# Side-chain changes in a minibinder against a Pseudomonas carrier domain-containing protein

The target was a carrier domain-containing protein from Pseudomonas.

Target sequence: MSTSLISRAELTELLSRLFPDLPAPLDPEATLHAQGINSMGIIVLITHLQNEFGIVFDPANFANLHALTLASLQPLCADRRQARPTSTGA

Starting binder sequence: SEELKRLMKKIEKAAKKVEEKEEPGVAKEFLDFFKKLLKGFPEELRPFIQKAILKDLKDAIKDEKARKSFIAQVRRARREFEKEMQ

Predicted structure:
Amino acid sequence: MSTSLISRAELTELLSRLFPDLPAPLDPEATLHAQGINSMGIIVLITHLQNEFGIVFDPANFANLHALTLASLQPLCADRRQARPTSTGA
Amino acid sequence: SEELKRLMKKIEKAAKKVEEKEEPGVAKEFLDFFKKLLKGFPEELRPFIQKAILKDLKDAIKDEKARKSFIAQVRRARREFEKEMQ
């Protein structure tokens, strides 16, 4: 289904891969920034979501990167999750 | 576009100040990676990203713990991208 949400588990797994030094699983209601993922980390996370899952984010939803939480980010991924249209190398 | 250029220059200056407290090459390492990542975002989102990064860089200039954390996250993210490109 091209419109299904990224699961909490998938998002948590990506975060663990990108930020293995975090001391605990993230609180989904606290900001990512307050939990030790600074703006560079948040940008990298968003880029991975775009590249690995084909998700395109609405700029209006990202006006304040320091306000993002795991809970607020997950539904933003529901709009545009698609298989990549590019044929893989032949 | 003028706002994006002004913000990028502020980011470049701040990155150099972070490098002065760390080691040669830190600013180039960050800027090369950041500019590549930024191009993947719509132009409308870029000023918000730049403002957030500039705030974190200013904190990194003033606070050693913030500085070490920022650099570590940049290097970790770069390494992960390089592995995925393989």
């Amino acid at each position: 289904m091209s419109t299904s949400l990224i699961s909490r588990a998938e998002l948590t797994e990506l975060l663990s891969r990108l930020f293995p030094d975090l001391p605990a699983p993230l609180d989904p209601e606290a900001t990512l920034h307050a939990q030790g993922i600074n703006s560079m980390g948040i940008i990298v996370l968003i880029t991975h979501l775009q590249n690995e899952f084909g998700i395109v984010f609405d700029p209006a939803n990202f006006a304040n990167l320091h306000a993002l939480t795991l809970a607020s980010l997950q539904p933003l991924c529901a709009d545009r999750r698609q298989a990549r249209p590019t044929s893989t190398g032949a | 576009s003028e706002e994006l250029k002004r913000l990028m220059k502020k980011i470049e200056k701040a990155a150099k100040k972070v490098e002065e407290k760390e080691e040669p090459g830190v600013a180039k390492e960050f800027l090369d990676f950041f500019k590549k990542l930024l191009k993947g975002f719509p132009e409308e989102l870029r000023p918000f990203i730049q403002k957030a990064i500039l705030k974190d860089l200013k904190d990194a200039i003033k606070d050693e713990k913030a500085r070490k954390s920022f650099i570590a996250q940049v290097r970790r993210a770069r390494r992960e991208f390089e592995k995925e490109m393989q």

All structures and outcomes here were computed predictions, and none was confirmed by experiment.

Variant 1. E84S, in the binder's fourth helix, scored about level with the starting design. The glutamate had hydrogen-bonded to target H48 but sat near the like charge of target E52, whereas serine only grazed target H48 and N51. Relief from repulsion may have offset the lost bond, and the change was not kept.

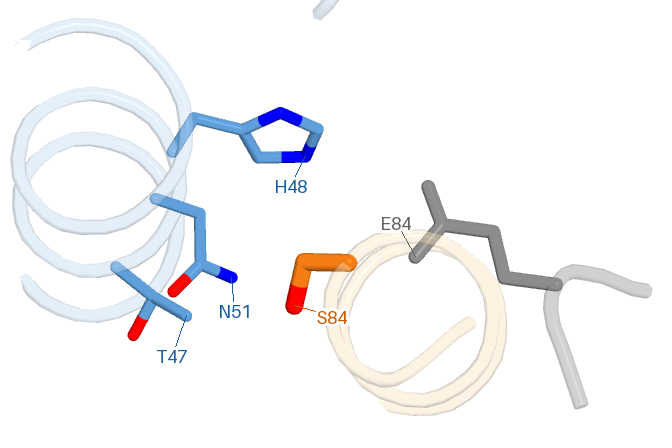
E84S near target T47, H48 and N51, with the old binder laid onto the new pose, the old side chain gray, the new one orange and target residues blue. Throughout, dashed lines are the polar contacts of just the one model drawn; the text goes by what most predictions agree on, which may be fewer bonds.

Variant 2. E80I, in the same helix, left the modelled interaction essentially unchanged. Both side chains rested against target L18, which suggests that glutamate's carbon stem served that contact as well as a fully nonpolar residue did. The starting design remained the best design so far.

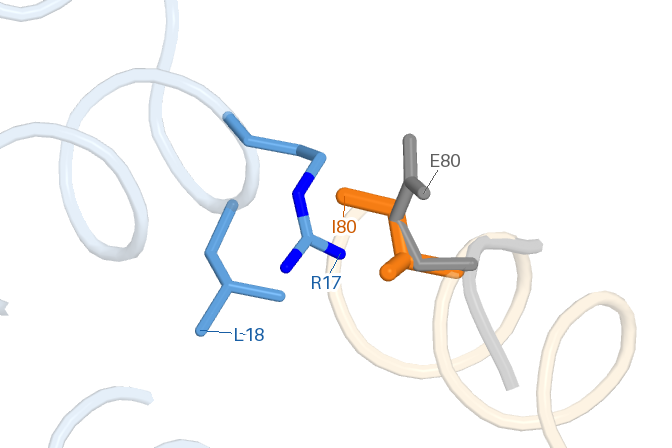
E80I beside target R17 and L18.

Variant 3. D56L in the third helix and V74F in the fourth together scored below the starting design and were dropped. Binder D56 had hydrogen-bonded to target H33, S39 and H66, including the backbone of S39, while binder V74 lay against target M40. The variant could not be placed reliably on the target, so its new contacts were unknown. Leucine's side chain cannot form those bonds and phenylalanine may have crowded the methionine, but neither change was tested alone.

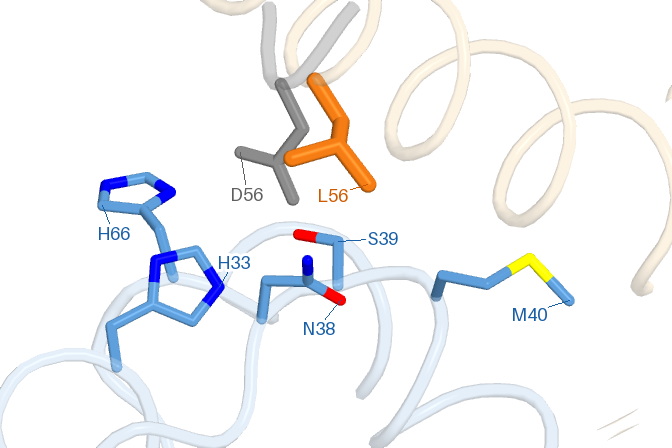
D56L with target H33, N38, S39, M40 and H66.

Variant 4. With F48I and D56R, both in the third helix, the design scored far below the start, and the pair was discarded. Binder F48 had touched target A63, but no dependable arrangement emerged for the new complex. Arginine is much longer than aspartate and opposite in charge, so it plausibly disrupted the polar network around target S39. Both variants lacking binder D56 lost ground, which pointed to that residue without isolating it.

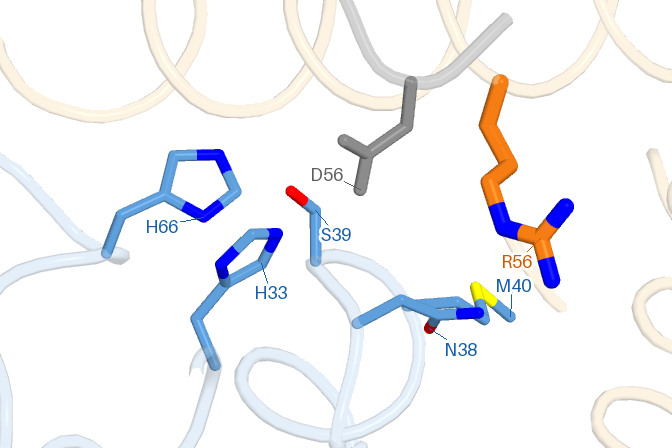
D56R with target H33, N38, S39, M40 and H66.

Variant 5. G40F in the second helix, paired with F48H in the third, made no appreciable difference and was not carried forward. Glycine had skimmed target Q50, and phenylalanine only skimmed target T47 and Q50, although neighbouring binder F41 gained contact with T47. The histidine kept the contact with target A63 and added target F62. The new ring at position 40 apparently found little surface to bury.

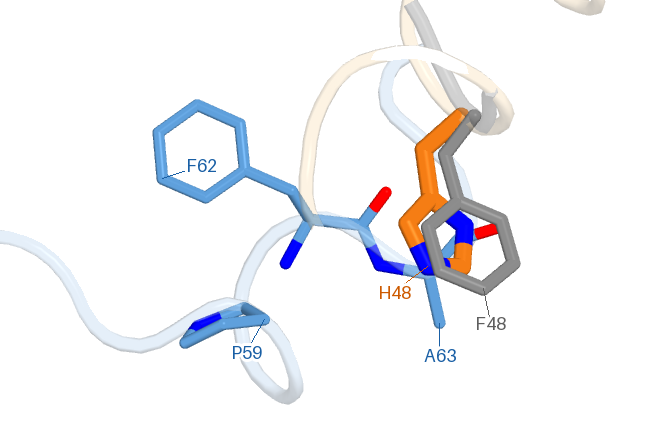
F48H beside target P59, F62 and A63.

Variant 6. L37F, in the second helix, scored on a par with the start, so leucine stayed. Either residue lay against target M40 and I43. Elsewhere, binder I49 reached target F62 and binder A77 reached target M40, but binder F30 left M40 and binder A52 lost its contacts with target S39 and L65. The larger ring seemed to redistribute contacts without net benefit.

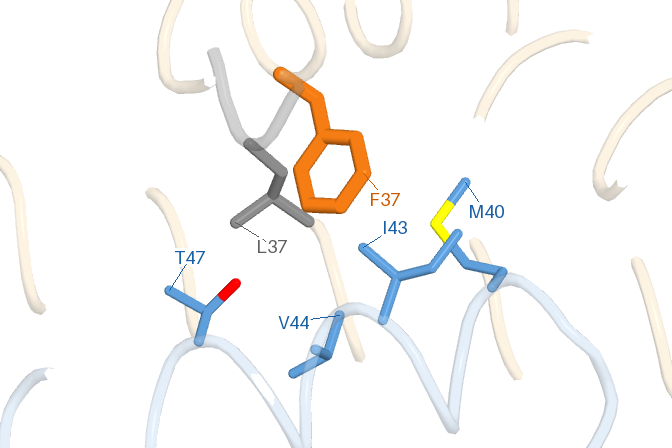
L37F among target M40, I43, V44 and T47.

Variant 7. After I49W, in the third helix, the modelled interaction was about as strong as before. Isoleucine had touched target I43, and tryptophan extended across target I46 and L65 as well, while binder L45 lost contact with target F62. This nonpolar patch appeared to accept extra bulk without rewarding it, and isoleucine was retained.

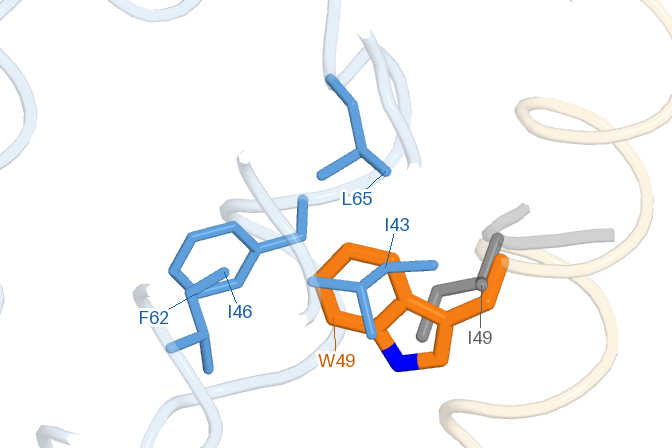
I49W with target I43, I46, F62 and L65.

Variant 8. Q73S, in the fourth helix, roughly tied with the start and was set aside. Glutamine had hydrogen-bonded to the backbone of target G36 and N38, while the shorter serine bonded to N38 and touched target M40. Binder D56 traded its bond with target H33 for one with the M40 backbone, and binder A52 lost its backbone bond to target S39. One polar arrangement seemingly substituted for another.

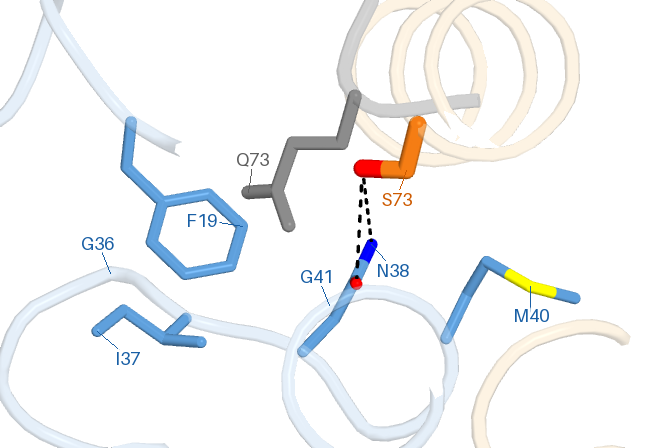
Q73S near target F19, G36, N38 and M40.

Variant 9. E44V in the third helix and F70T in the fourth scored much like the start, and neither was kept. Valine preserved glutamate's contact with target P59. Threonine hydrogen-bonded to target N38, which phenylalanine had only brushed, and also met target M40. Binder D56 gained contact with that methionine while binder F30 and F33 lost theirs, so gains and losses may have cancelled.

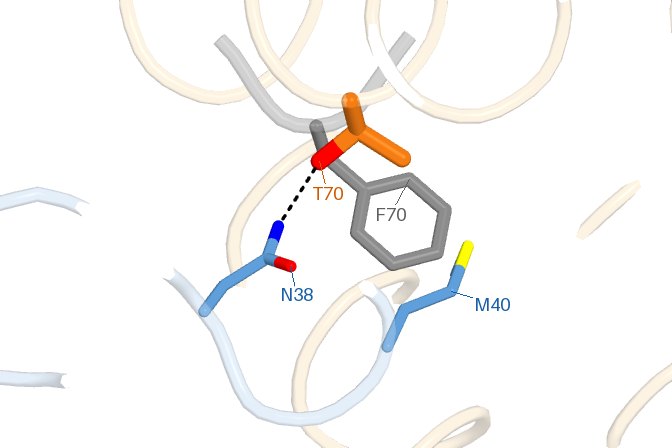
F70T beside target N38 and M40.

Variant 10. L45A, in the third helix, scored above the start and became the best design so far. Alanine still touched target P59 and F62, as leucine had, and binder F41 and I49 now reached F62 too. A reasonable inference is that the smaller side chain let its neighbours close around the target's aromatic ring.

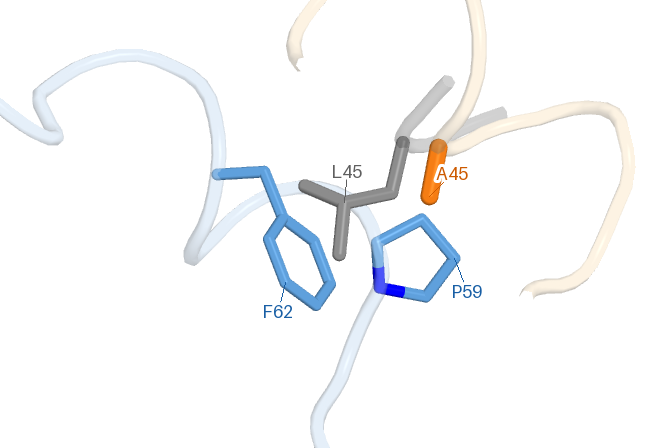
L45A beside target P59 and F62.

Variant 11. Adding I53V in the third helix and E84M in the fourth made the modelled interaction stronger than with L45A alone, and both were carried forward. Valine kept isoleucine's contact with target M40 but gave up target S39. In the preceding design, glutamate had hydrogen-bonded to target H48 and N51 while lying near target E52; uncharged methionine instead lay along target T47, H48 and N51. That packing may have helped, but removing the charge with E84S had brought no gain, and the credit could not be divided between the two changes.

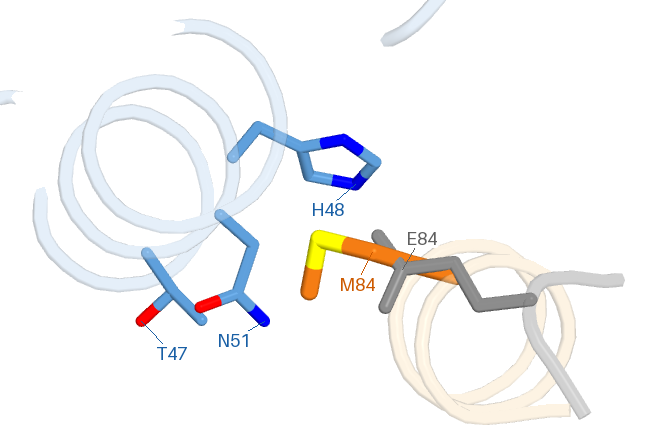
E84M with target T47, H48 and N51.

Variant 12. F81Y, in the fourth helix, scored above the best design so far and was adopted. Both rings rested on target T47. Tyrosine's hydroxyl can suit a partly exposed position, but no new hydrogen bond to the target appeared, and the contacts did not explain the gain.

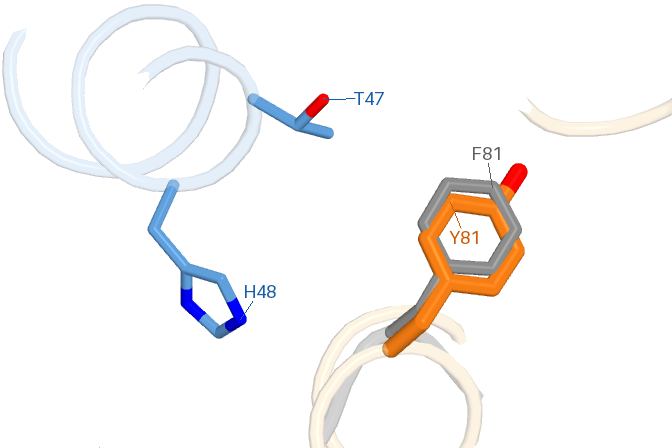
F81Y beside target T47 and H48.

Variant 13. With M84Q, in the fourth helix, the modelled interaction got weaker, so methionine stayed. In place of methionine's packing on target T47, H48 and N51, glutamine hydrogen-bonded to H48 and lay against it and target E52. Binder R76 also gained contact with target P20. A polar group must shed water to bond across an interface, and here the bond may not have repaid that cost.

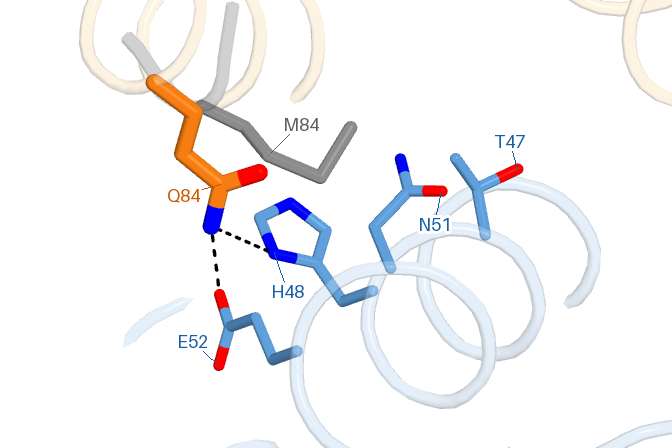
M84Q with target T47, H48, N51 and E52.

Variant 14. M84T, at the same position, scored about the same as the best design so far and was not adopted. Of methionine's partners, threonine kept only target H48, while binder M85 took over the contact with target N51. A long side chain was therefore not essential here, perhaps because a neighbour could fill in.

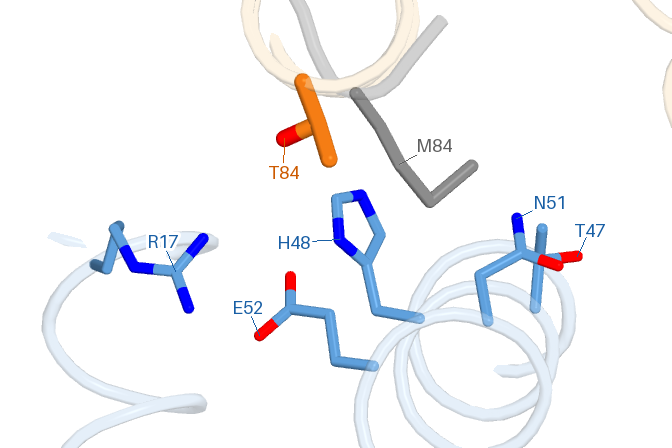
M84T with target R17, T47, H48, N51 and E52.

Variant 15. A77G, in the fourth helix, strengthened the modelled interaction and was kept. Alanine had sat against target V44, which glycine hardly reached. Binder L37 shifted from target V44 to T47, binder P42 met target P59, and binder Q73 gained a hydrogen bond to target N38. Meanwhile, binder I49 and V53 lost target F62 and M40, respectively. Glycine usually destabilizes a helix, but removing the methyl group may have allowed the binder to settle more favorably on the target.

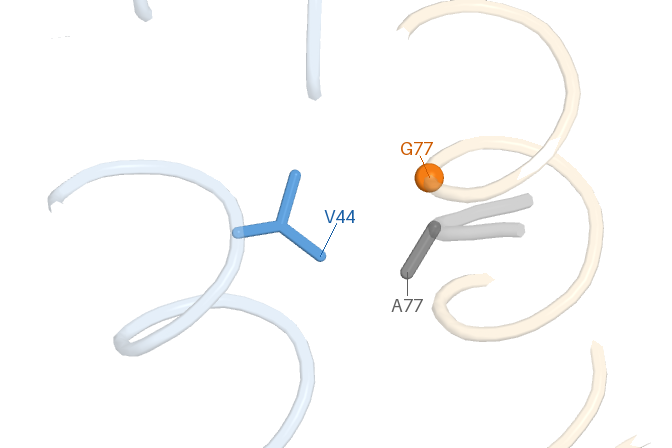
A77G beside target V44.

Variant 16. R78K, in the fourth helix, scored level with the best design so far, and arginine stayed. Neither residue made lasting contact with the target, so a swap that preserved the positive charge presumably had little to act on.

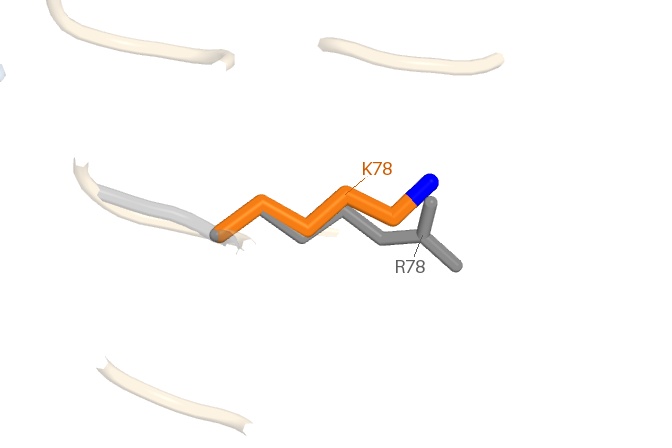
R78K, with no target residue close enough to be drawn.

Variant 17. F30L, in the second helix, left the modelled interaction much as it was and was not retained. Phenylalanine had touched target M40, whereas leucine had no consistent partner on the target, and binder F70 gained contact with target N38. Other binder residues around the methionine probably made this one contact dispensable.

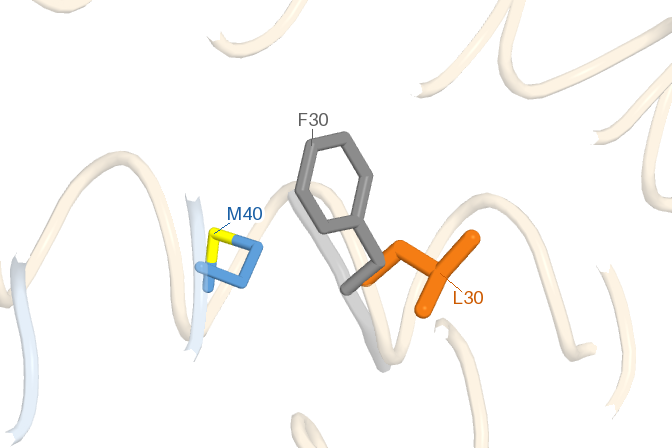
F30L near target M40.

The best design overall was variant 15, which carried L45A, I53V, A77G, F81Y and E84M. It scored far above the start, and its interface was predicted with confidence.

Final binder sequence: SEELKRLMKKIEKAAKKVEEKEEPGVAKEFLDFFKKLLKGFPEEARPFIQKAVLKDLKDAIKDEKARKSFIAQVRRGRREYEKMMQ

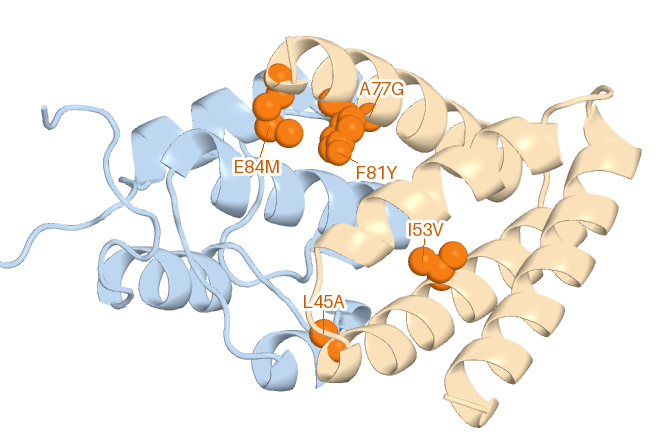
The whole final complex, with the target pale blue, the binder pale orange and the side chains that differ from the start shown as orange spheres.

Against this target, the predictions favored a broad nonpolar face with a polar anchor. Binder F30, F33, F34, F70 and V74 surrounded target M40, while binder L37, F41 and I49 covered the patch formed by target I43, I46 and T47. The likely anchor was the short, acidic D56 of the binder, hydrogen-bonded to target H33, S39 and H66. Binder Q73 bonded to target G36 and N38, and binder E80 formed a salt bridge with target R17, although both positions had tolerated a change in the starting design.

The predictions also favored small residues at two binder positions: alanine at 45, facing target P59 and F62, and glycine at 77, facing target V44. Tyrosine was preferred at binder position 81, against target T47, and methionine or threonine suited position 84, beside target H48. Valine at binder position 53 was supported only as part of a pair. The changes to avoid were glutamine at 84 and, on the evidence of paired changes, leucine or arginine in place of D56. Extra aromatic bulk at binder positions 37, 40 and 49 brought no predicted gain in the variants tried.